The target was a two-component response regulator from Leptolyngbya.

Target sequence: MKTRLLLIEDQINLAHFIALELRAEGYQVIVEHHAKIGLIAAQVLCPDIIIMSWDLPGEAASRAYHQLRSIGNQVPIVVMTVDTKPRHVLSPELNEMVWLMKPFCMSDLFKAIDQVRHTPLFVNSPQPERMLRIG

Starting binder sequence: PSLMERVDEQSAFMEKLKVRVEASGSRFLADHLSGFFDFLDSIRRQAEADPNSEQASIFLAILKSGVEMVKKKVERIEQ

Modelled complex:
């Protein structure tokens, strides 16, 4: 099966462009434009990686991240943002995510995805001693 | 150059690339590039509404990166 990505981006044309590029690289991509729907999709569809804009309205990205982790879901997250201050001003737990500054080269996004794919705890394969937990 | 001049330059580049993609026979790349034109159109509308739009400038830079990757794929087919 292809690596399954959940893309959460409220800017519709940017989301479609990114999804088009990711699909061309061989990924299966689920696109959501709202953080709450994205959070439901993350729990129901069990993606291998989440790619999320931190620039979602109303701090929705921060809430979705904290809610996901509070229920024990450890899916790797790549974040995209225009804001240069989040890592310097915000809590150290946010450094567990991979951060990309907009504008980024698409190759940088592919490298970030490839980097998190090699963490054994999120590999979606039938490995009895390793299981991705949601819940 | 102004934001609109940058948009026009990108449009001209993509139009030339479109000819090469069509000559390559790759329907996949042709459909792909068509989606990039849709994104460019949205960027143009943003730039027309605000010639100093930071968002349009950011989106244009991201688009340019993707277009360059299509160019490299076409070059591989042409080799």
């Amino acid at each position: 099966m292809k690596t399954r990505l959940l893309l959460i981006e409220d800017q519709i044309n940017l989301a479609h462009f990114i999804a088009l590029e990711l699909r061309a690289e061989g990924y299966q991509v689920i696109v959501e434009h709202h953080a709450k729907i994205g959070l439901i999709a993350a729990q129901v569809l069990c993606p291998d990686i989440i790619i999320m804009s931190w620039d979602l309205p109303g701090e929705a990205a921060s809430r979705a991240y904290h809610q996901l982790r509070s229920i024990g879901n450890q899916v790797p997250i790549v974040v995209m943002t225009v804001d240069t201050k989040p890592r310097h001003v915000l809590s150290p737990e946010l450094n567990e995510m991979v951060w990309l500054m907009k504008p980024f080269c698409m190759s940088d996004l592919f490298k970030a995805i490839d980097q998190v794919r090699h963490t054994p705890l999120f590999v979606n394969s039938p490995q009895p001693e390793r299981m991705l937990r949601i819940g | 150059p102004s934001l609109m001049e940058r948009v026009d330059e990108q449009s001209a580049f993509m139009e030339k690339l479109k000819v090469r993609v069509e000559a390559s026979g790759s329907r996949f790349l042709a459909d792909h590039l068509s989606g990039f034109f849709d994104f460019l159109d949205s960027i143009r509308r943003q730039a027309e509404a605000d010639p100093n739009s930071e968002q349009a400038s950011i989106f244009l830079a991201i688009l340019k990166s993707g277009v360059e990757m299509v160019k490299k794929k076409v070059e591989r087919i042409e080799q």

Nothing was measured at the bench: the structures and all effects on binding are a model's predictions.

The first candidate carried S65Y, and the modelled interface deteriorated sharply. On the binder's third helix, S65 had rested against target C105 and hydrogen-bonded to the backbone of M106. With tyrosine there, the binder could no longer be placed reliably, perhaps because a ring could not fit so close to the target's main chain.

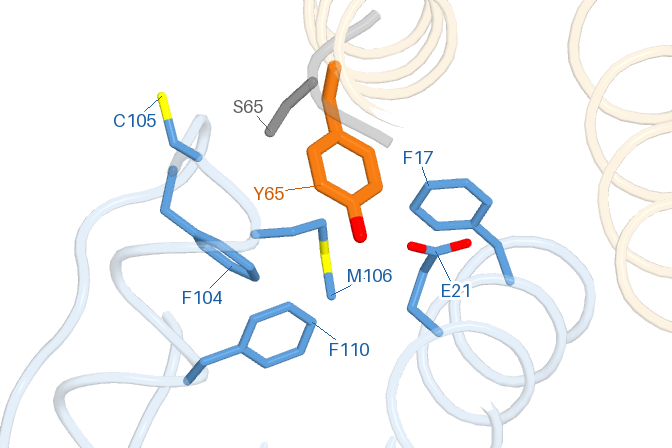
S65Y laid onto the earlier pose, with the old side chain in gray, the new one in orange and target residues, including C105 and M106, in blue. Each close-up shows one of several predicted models, with close polar atoms joined by dashes; the discussion ignores those that don't recur across predictions.

Pairing I62M with S65I gave a candidate far inferior to the start by the score. Binder I62, a turn away from S65, had sat among target L14, F17 and P103, a nonpolar patch suited to a branched aliphatic side chain. No convincing pose emerged, and I could not separate a change in that packing from the loss of the serine hydroxyl.

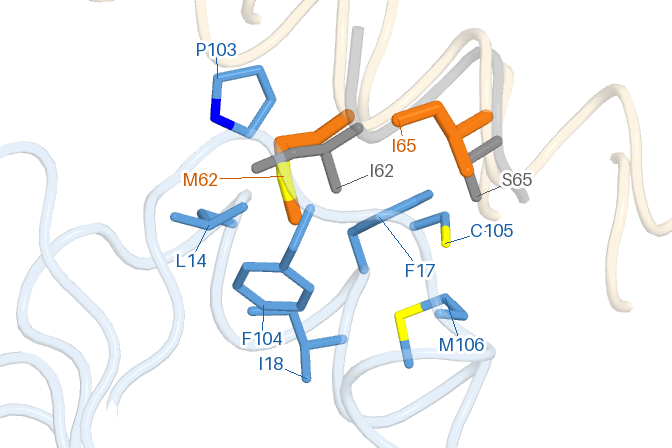
I62M and S65I beside target L14, F17, P103, C105 and M106.

With F39Y and K73H together, the modelled interface deteriorated badly. F39, on the binder's second helix, had lain against target N13, L14 and F17, while K73 on the third had formed a salt bridge with target E25. Histidine is shorter than lysine and mostly neutral, and tyrosine adds a polar group to the ring, but the pose was too uncertain to show which difference mattered.

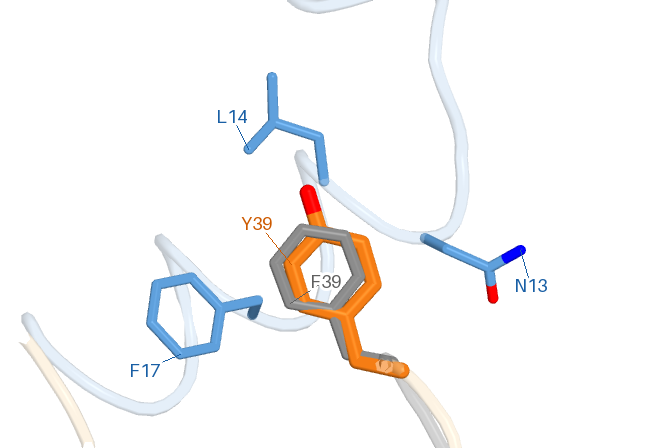
F39Y superimposed on the earlier pose, with target N13, L14 and F17.

The next candidate combined F59Y and I62L on the third helix and proved far inferior by the score. Binder F59 had touched target Q11 and L14, sharing the leucine with binder I62. Both substitutions were conservative, one adding a hydroxyl and the other moving a branch point, yet the model found no dependable arrangement for the pair. The start remained the running best.

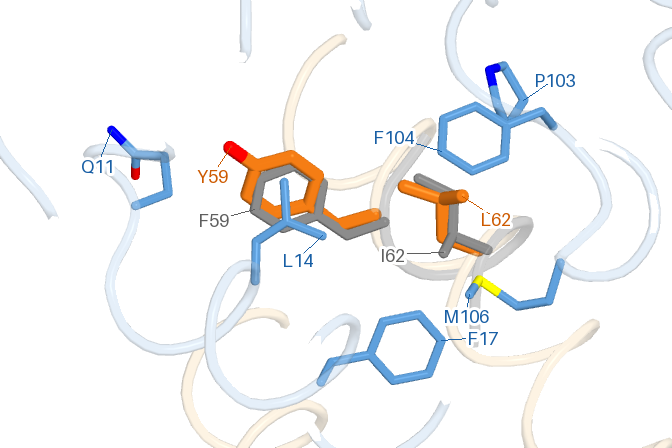
F59Y and I62L near target Q11, L14, F17 and P103.

F28E, on the second helix, improved the modelled interface. The phenylalanine had leaned on target A24 alone, and the glutamate made no lasting contact with the target, so the contacts did not explain the gain. Possibly a charged side chain suited this peripheral position better than a large ring with little to pack against. This candidate became the running best, and E28 was carried forward.

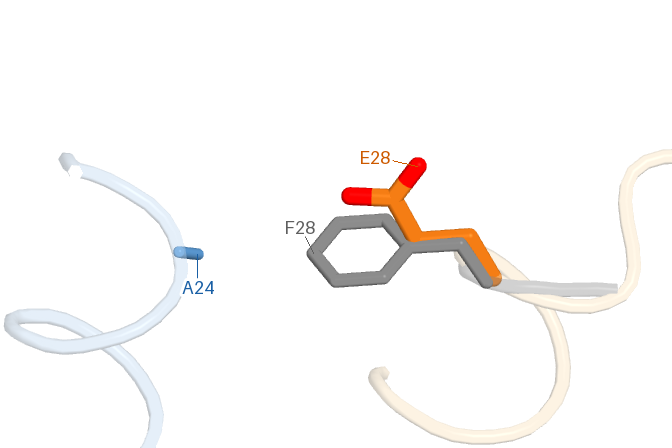
F28E shown with target A24.

On that background, S65M made the modelled interface deteriorate severely. Methionine is flexible and unbranched, but it has no hydroxyl to replace the serine's hydrogen bond to the backbone of target M106, and it needs more room beside C105. The complex became poorly defined, suggesting that flexibility could not make up for those differences.

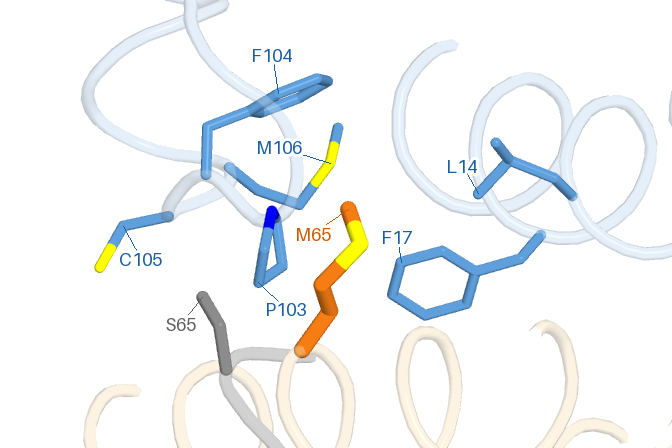
S65M alongside target F104, C105 and M106.

A candidate bearing F36Y and L63R was much inferior to the running best by the score. Binder F36, on the second helix, had covered target F17, L20 and E21, and binder L63 had met the same F17 from the third helix. Bringing a charged arginine into that nonpolar packing was a plausible cost, although without a trustworthy pose I could not rule out the tyrosine.

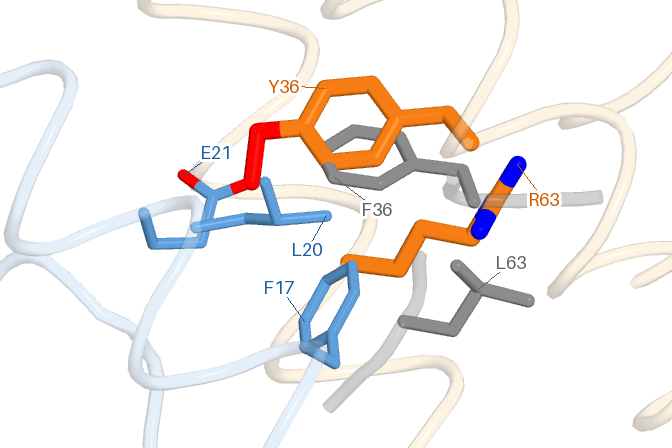
F36Y and L63R around target F17, L20 and E21.

With I58V the modelled interface deteriorated, though less drastically. On the binder's third helix, I58 had reached target loop residues V82, K102 and P103. Valine, one carbon smaller, kept K102 and P103 but lost V82, so the shorter reach probably cost some nonpolar packing.

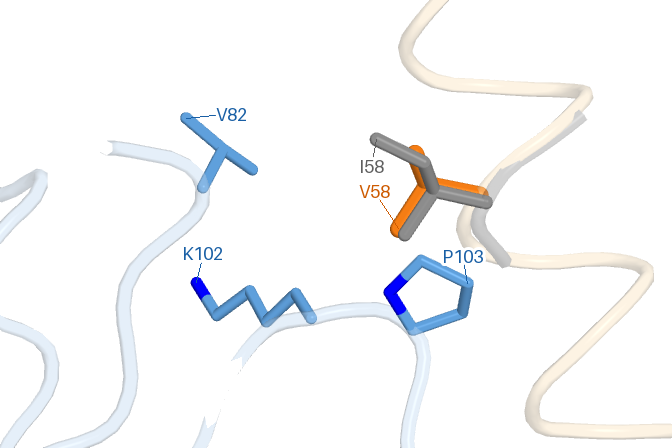
I58V facing target V82, K102 and P103.

F39L and I62M came together in a candidate that was far inferior by the score. Binder L39 kept target F17 and picked up H16, but gave up N13 and L14. Binder M62 retained the isoleucine's partners in the running best, target L14, F17, P103 and F104, and added I18. Nearby, binder F59 exchanged target Q11 for N13 and F17, and binder I58 lost target K102. I read this as a rearranged interface whose new contacts did not compensate for the old fit.

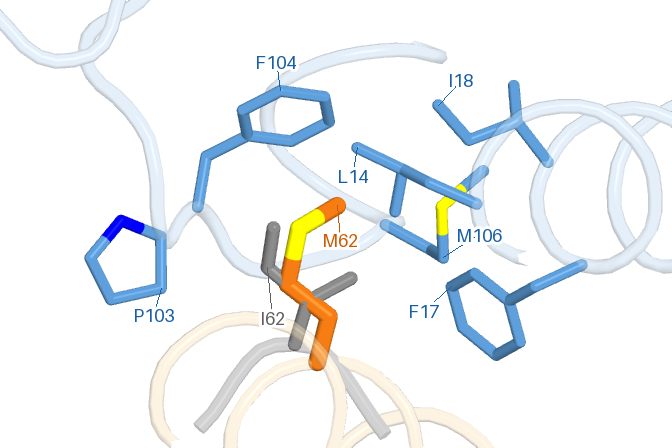
I62M among target L14, F17, I18, P103 and F104.

When F39L was tried alone, the modelled interface deteriorated steeply, and the binder had no well-defined placement. This substitution was therefore damaging without any change at position 62. Leucine is hydrophobic too, but it apparently could not stand in for a broad, flat ring across target N13, L14 and F17.

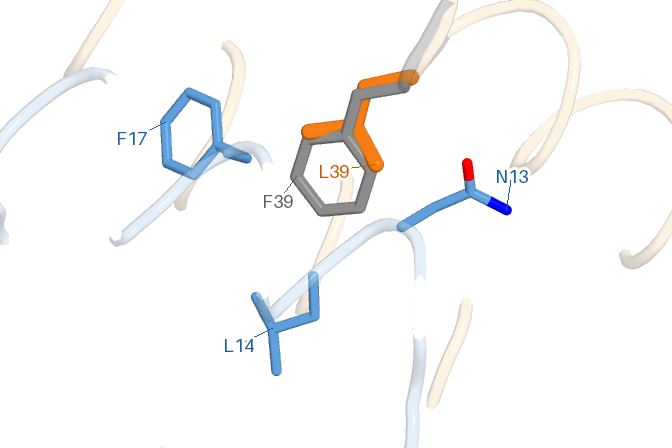
F39L overlaid on the earlier pose, next to target N13, L14 and F17.

By the score, I62W was far inferior to the running best. The isoleucine had fitted between L14 and F17 on a target helix and P103 and F104 on a target loop. An indole was probably too large for that space, though the prediction gave no firm pose in which to check.

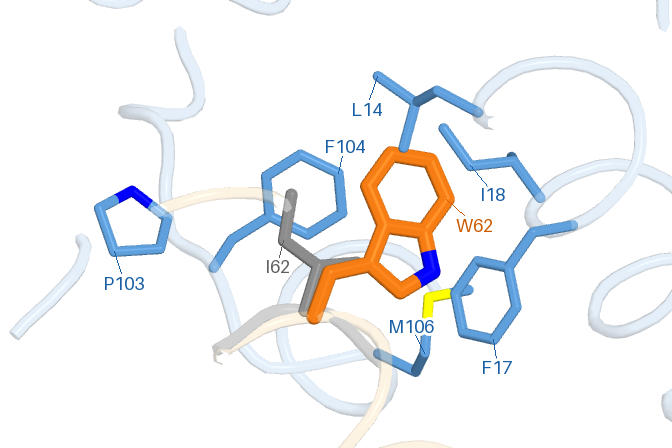
I62W placed on the earlier pose, amid target L14, F17, P103 and F104.

Another candidate introduced S65L, with a large deterioration of the modelled interface. Leucine could not offer the serine's hydrogen bond to the target M106 backbone, and the binder's position again became uncertain. Aromatic, flexible and branched replacements had now fared alike, pointing to a need for small size, the hydroxyl or both.

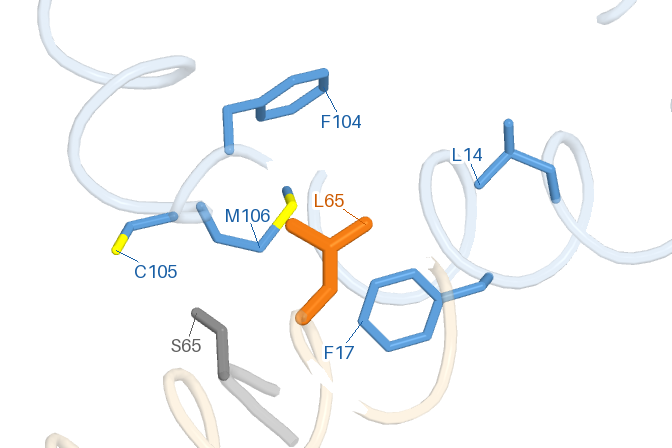
S65L close to target F104, C105 and M106.

I58Y left the design far inferior by the score. The isoleucine's packing against target V82, K102 and P103 gave way to a complex the model could not settle. Taken with the valine result, this suggested that the site favored a medium-sized aliphatic residue and tolerated trimming better than added bulk.

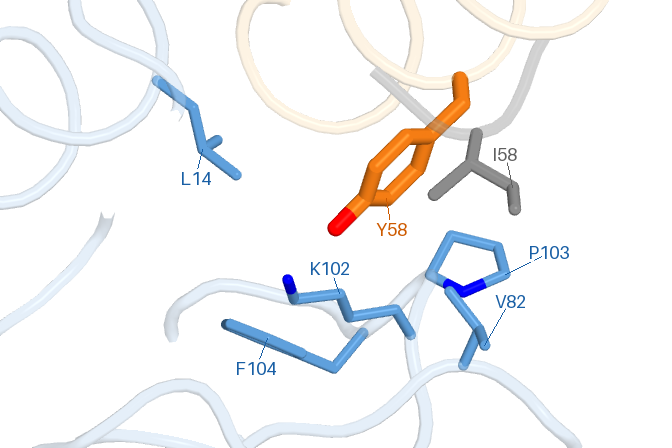
I58Y in the vicinity of target V82, K102 and P103.

Q46E and F59E were introduced together, and the modelled interface improved. Position 46, on the binder's second helix, had no persistent target contact before or after. At position 59, glutamate kept the phenylalanine's contact with target L14 but lost Q11, which binder Q55 now touched. The glutamate's methylenes may have supplied enough packing while its charge stayed solvated, but neither substitution could be credited separately. Both joined E28 in the running best.

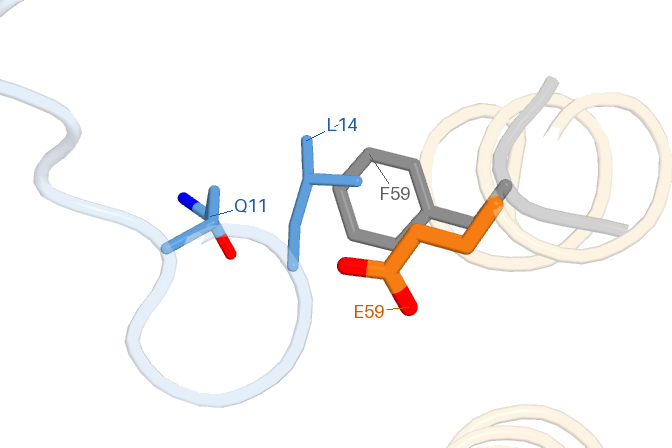
F59E with target Q11 and L14.

The candidate with F36Q was far superior by the score. The phenylalanine's packing against target F17, L20 and E21 was replaced by a hydrogen bond from glutamine to E21, and binder H32 gained a contact with target A24. An amide was probably a better neighbor for the E21 carboxylate than a nonpolar ring, enough to outweigh the lost packing. Q36 was kept in the new running best.

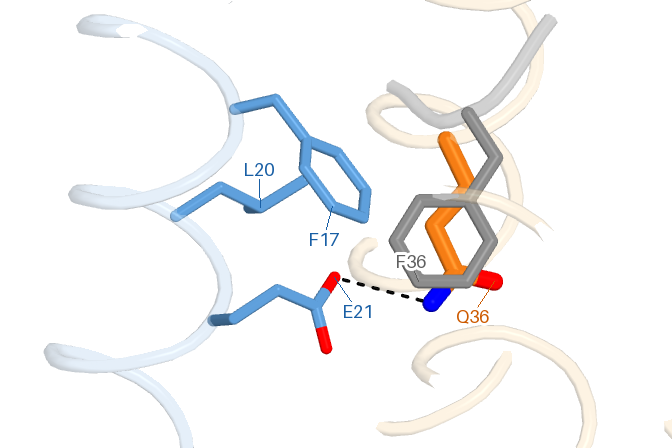
F36Q opposite target F17, L20 and E21.

Combining H32R and F39Y left the modelled interface essentially unchanged. On the second helix, binder H32 had touched target L20, E21 and A24, with a hydrogen bond to E21. Arginine kept A24, lost L20 and formed salt bridges with E21 and E25. Binder Y39 preserved the ring's contacts with target N13, L14 and F17, and binder I62 gained target M106. Tyrosine could thus be accommodated at 39, at least here, which cast some suspicion on K73H in the earlier pairing. Neither substitution was carried forward.

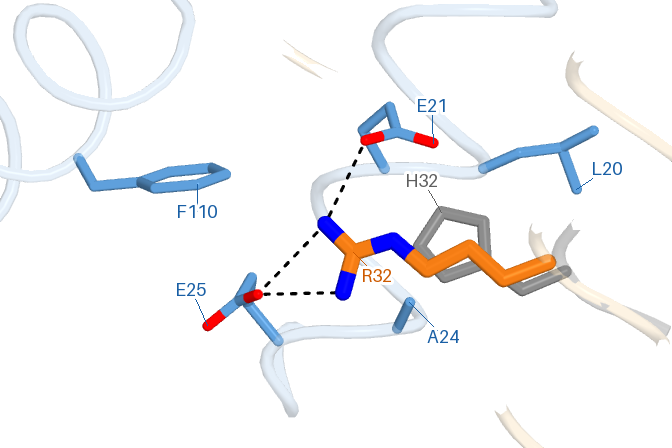
H32R near target L20, E21, A24 and E25.

Q55L came out about level with the running best by the score and was not retained. At this third-helix position, leucine touched target Q11 just as glutamine had, while binder I58 picked up a contact with target K102. The contact with Q11 seemed not to depend on a polar side chain.

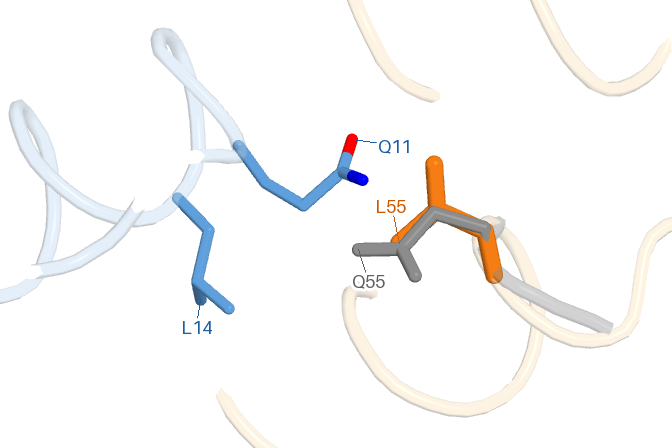
Q55L beside target Q11 and L14.

With K73W, the modelled interface deteriorated greatly. Tryptophan removed the positive charge that had paired with target E25 and put a bulky ring in its place, and no reliable pose remained. Like the candidate containing K73H, this was consistent with an important salt bridge, although the added bulk may also have contributed.

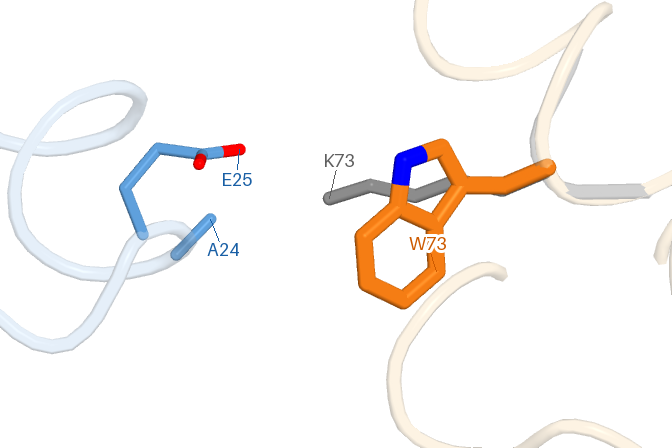
K73W mapped onto the earlier pose, with target A24 and E25.

The best design overall carried F28E, F36Q, Q46E and F59E. It was far superior to the start by the score, and its interface was predicted with confidence.

Final binder sequence: PSLMERVDEQSAFMEKLKVRVEASGSRELADHLSGQFDFLDSIRREAEADPNSEQASIELAILKSGVEMVKKKVERIEQ

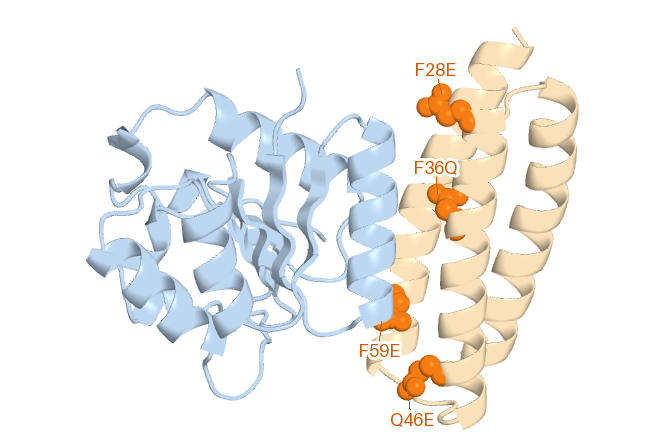
The whole final complex, with the target in pale blue, the binder in pale orange and the side chains changed by F28E, F36Q, Q46E and F59E as orange spheres.

Taken together, the predictions favored a closely fitted hydrophobic center over target L14, F17, P103 and F104. On the binder, that meant an aromatic ring at 39 and isoleucines at 58 and 62. Binder A61, L63 and M69 added packing against target P103, F17 and F110 respectively, though none was varied alone. Beside this center, the predictions favored serine at 65, small enough to approach the target M106 backbone and able to hydrogen-bond to it.

Toward the target's acidic E21 and E25, the preferred partners were polar or basic: glutamine at 36, lysine at 73 and histidine at 32, where arginine was comparable in the one pairing tried. At the margins, glutamate was favored over phenylalanine at 28 and, in company with E46, at 59, while 55 accepted glutamine or leucine. For predicted binding, the substitutions to avoid were larger residues at 65, bulky aromatics at 58, 62 or 73, and smaller aliphatic side chains at 39 or 58.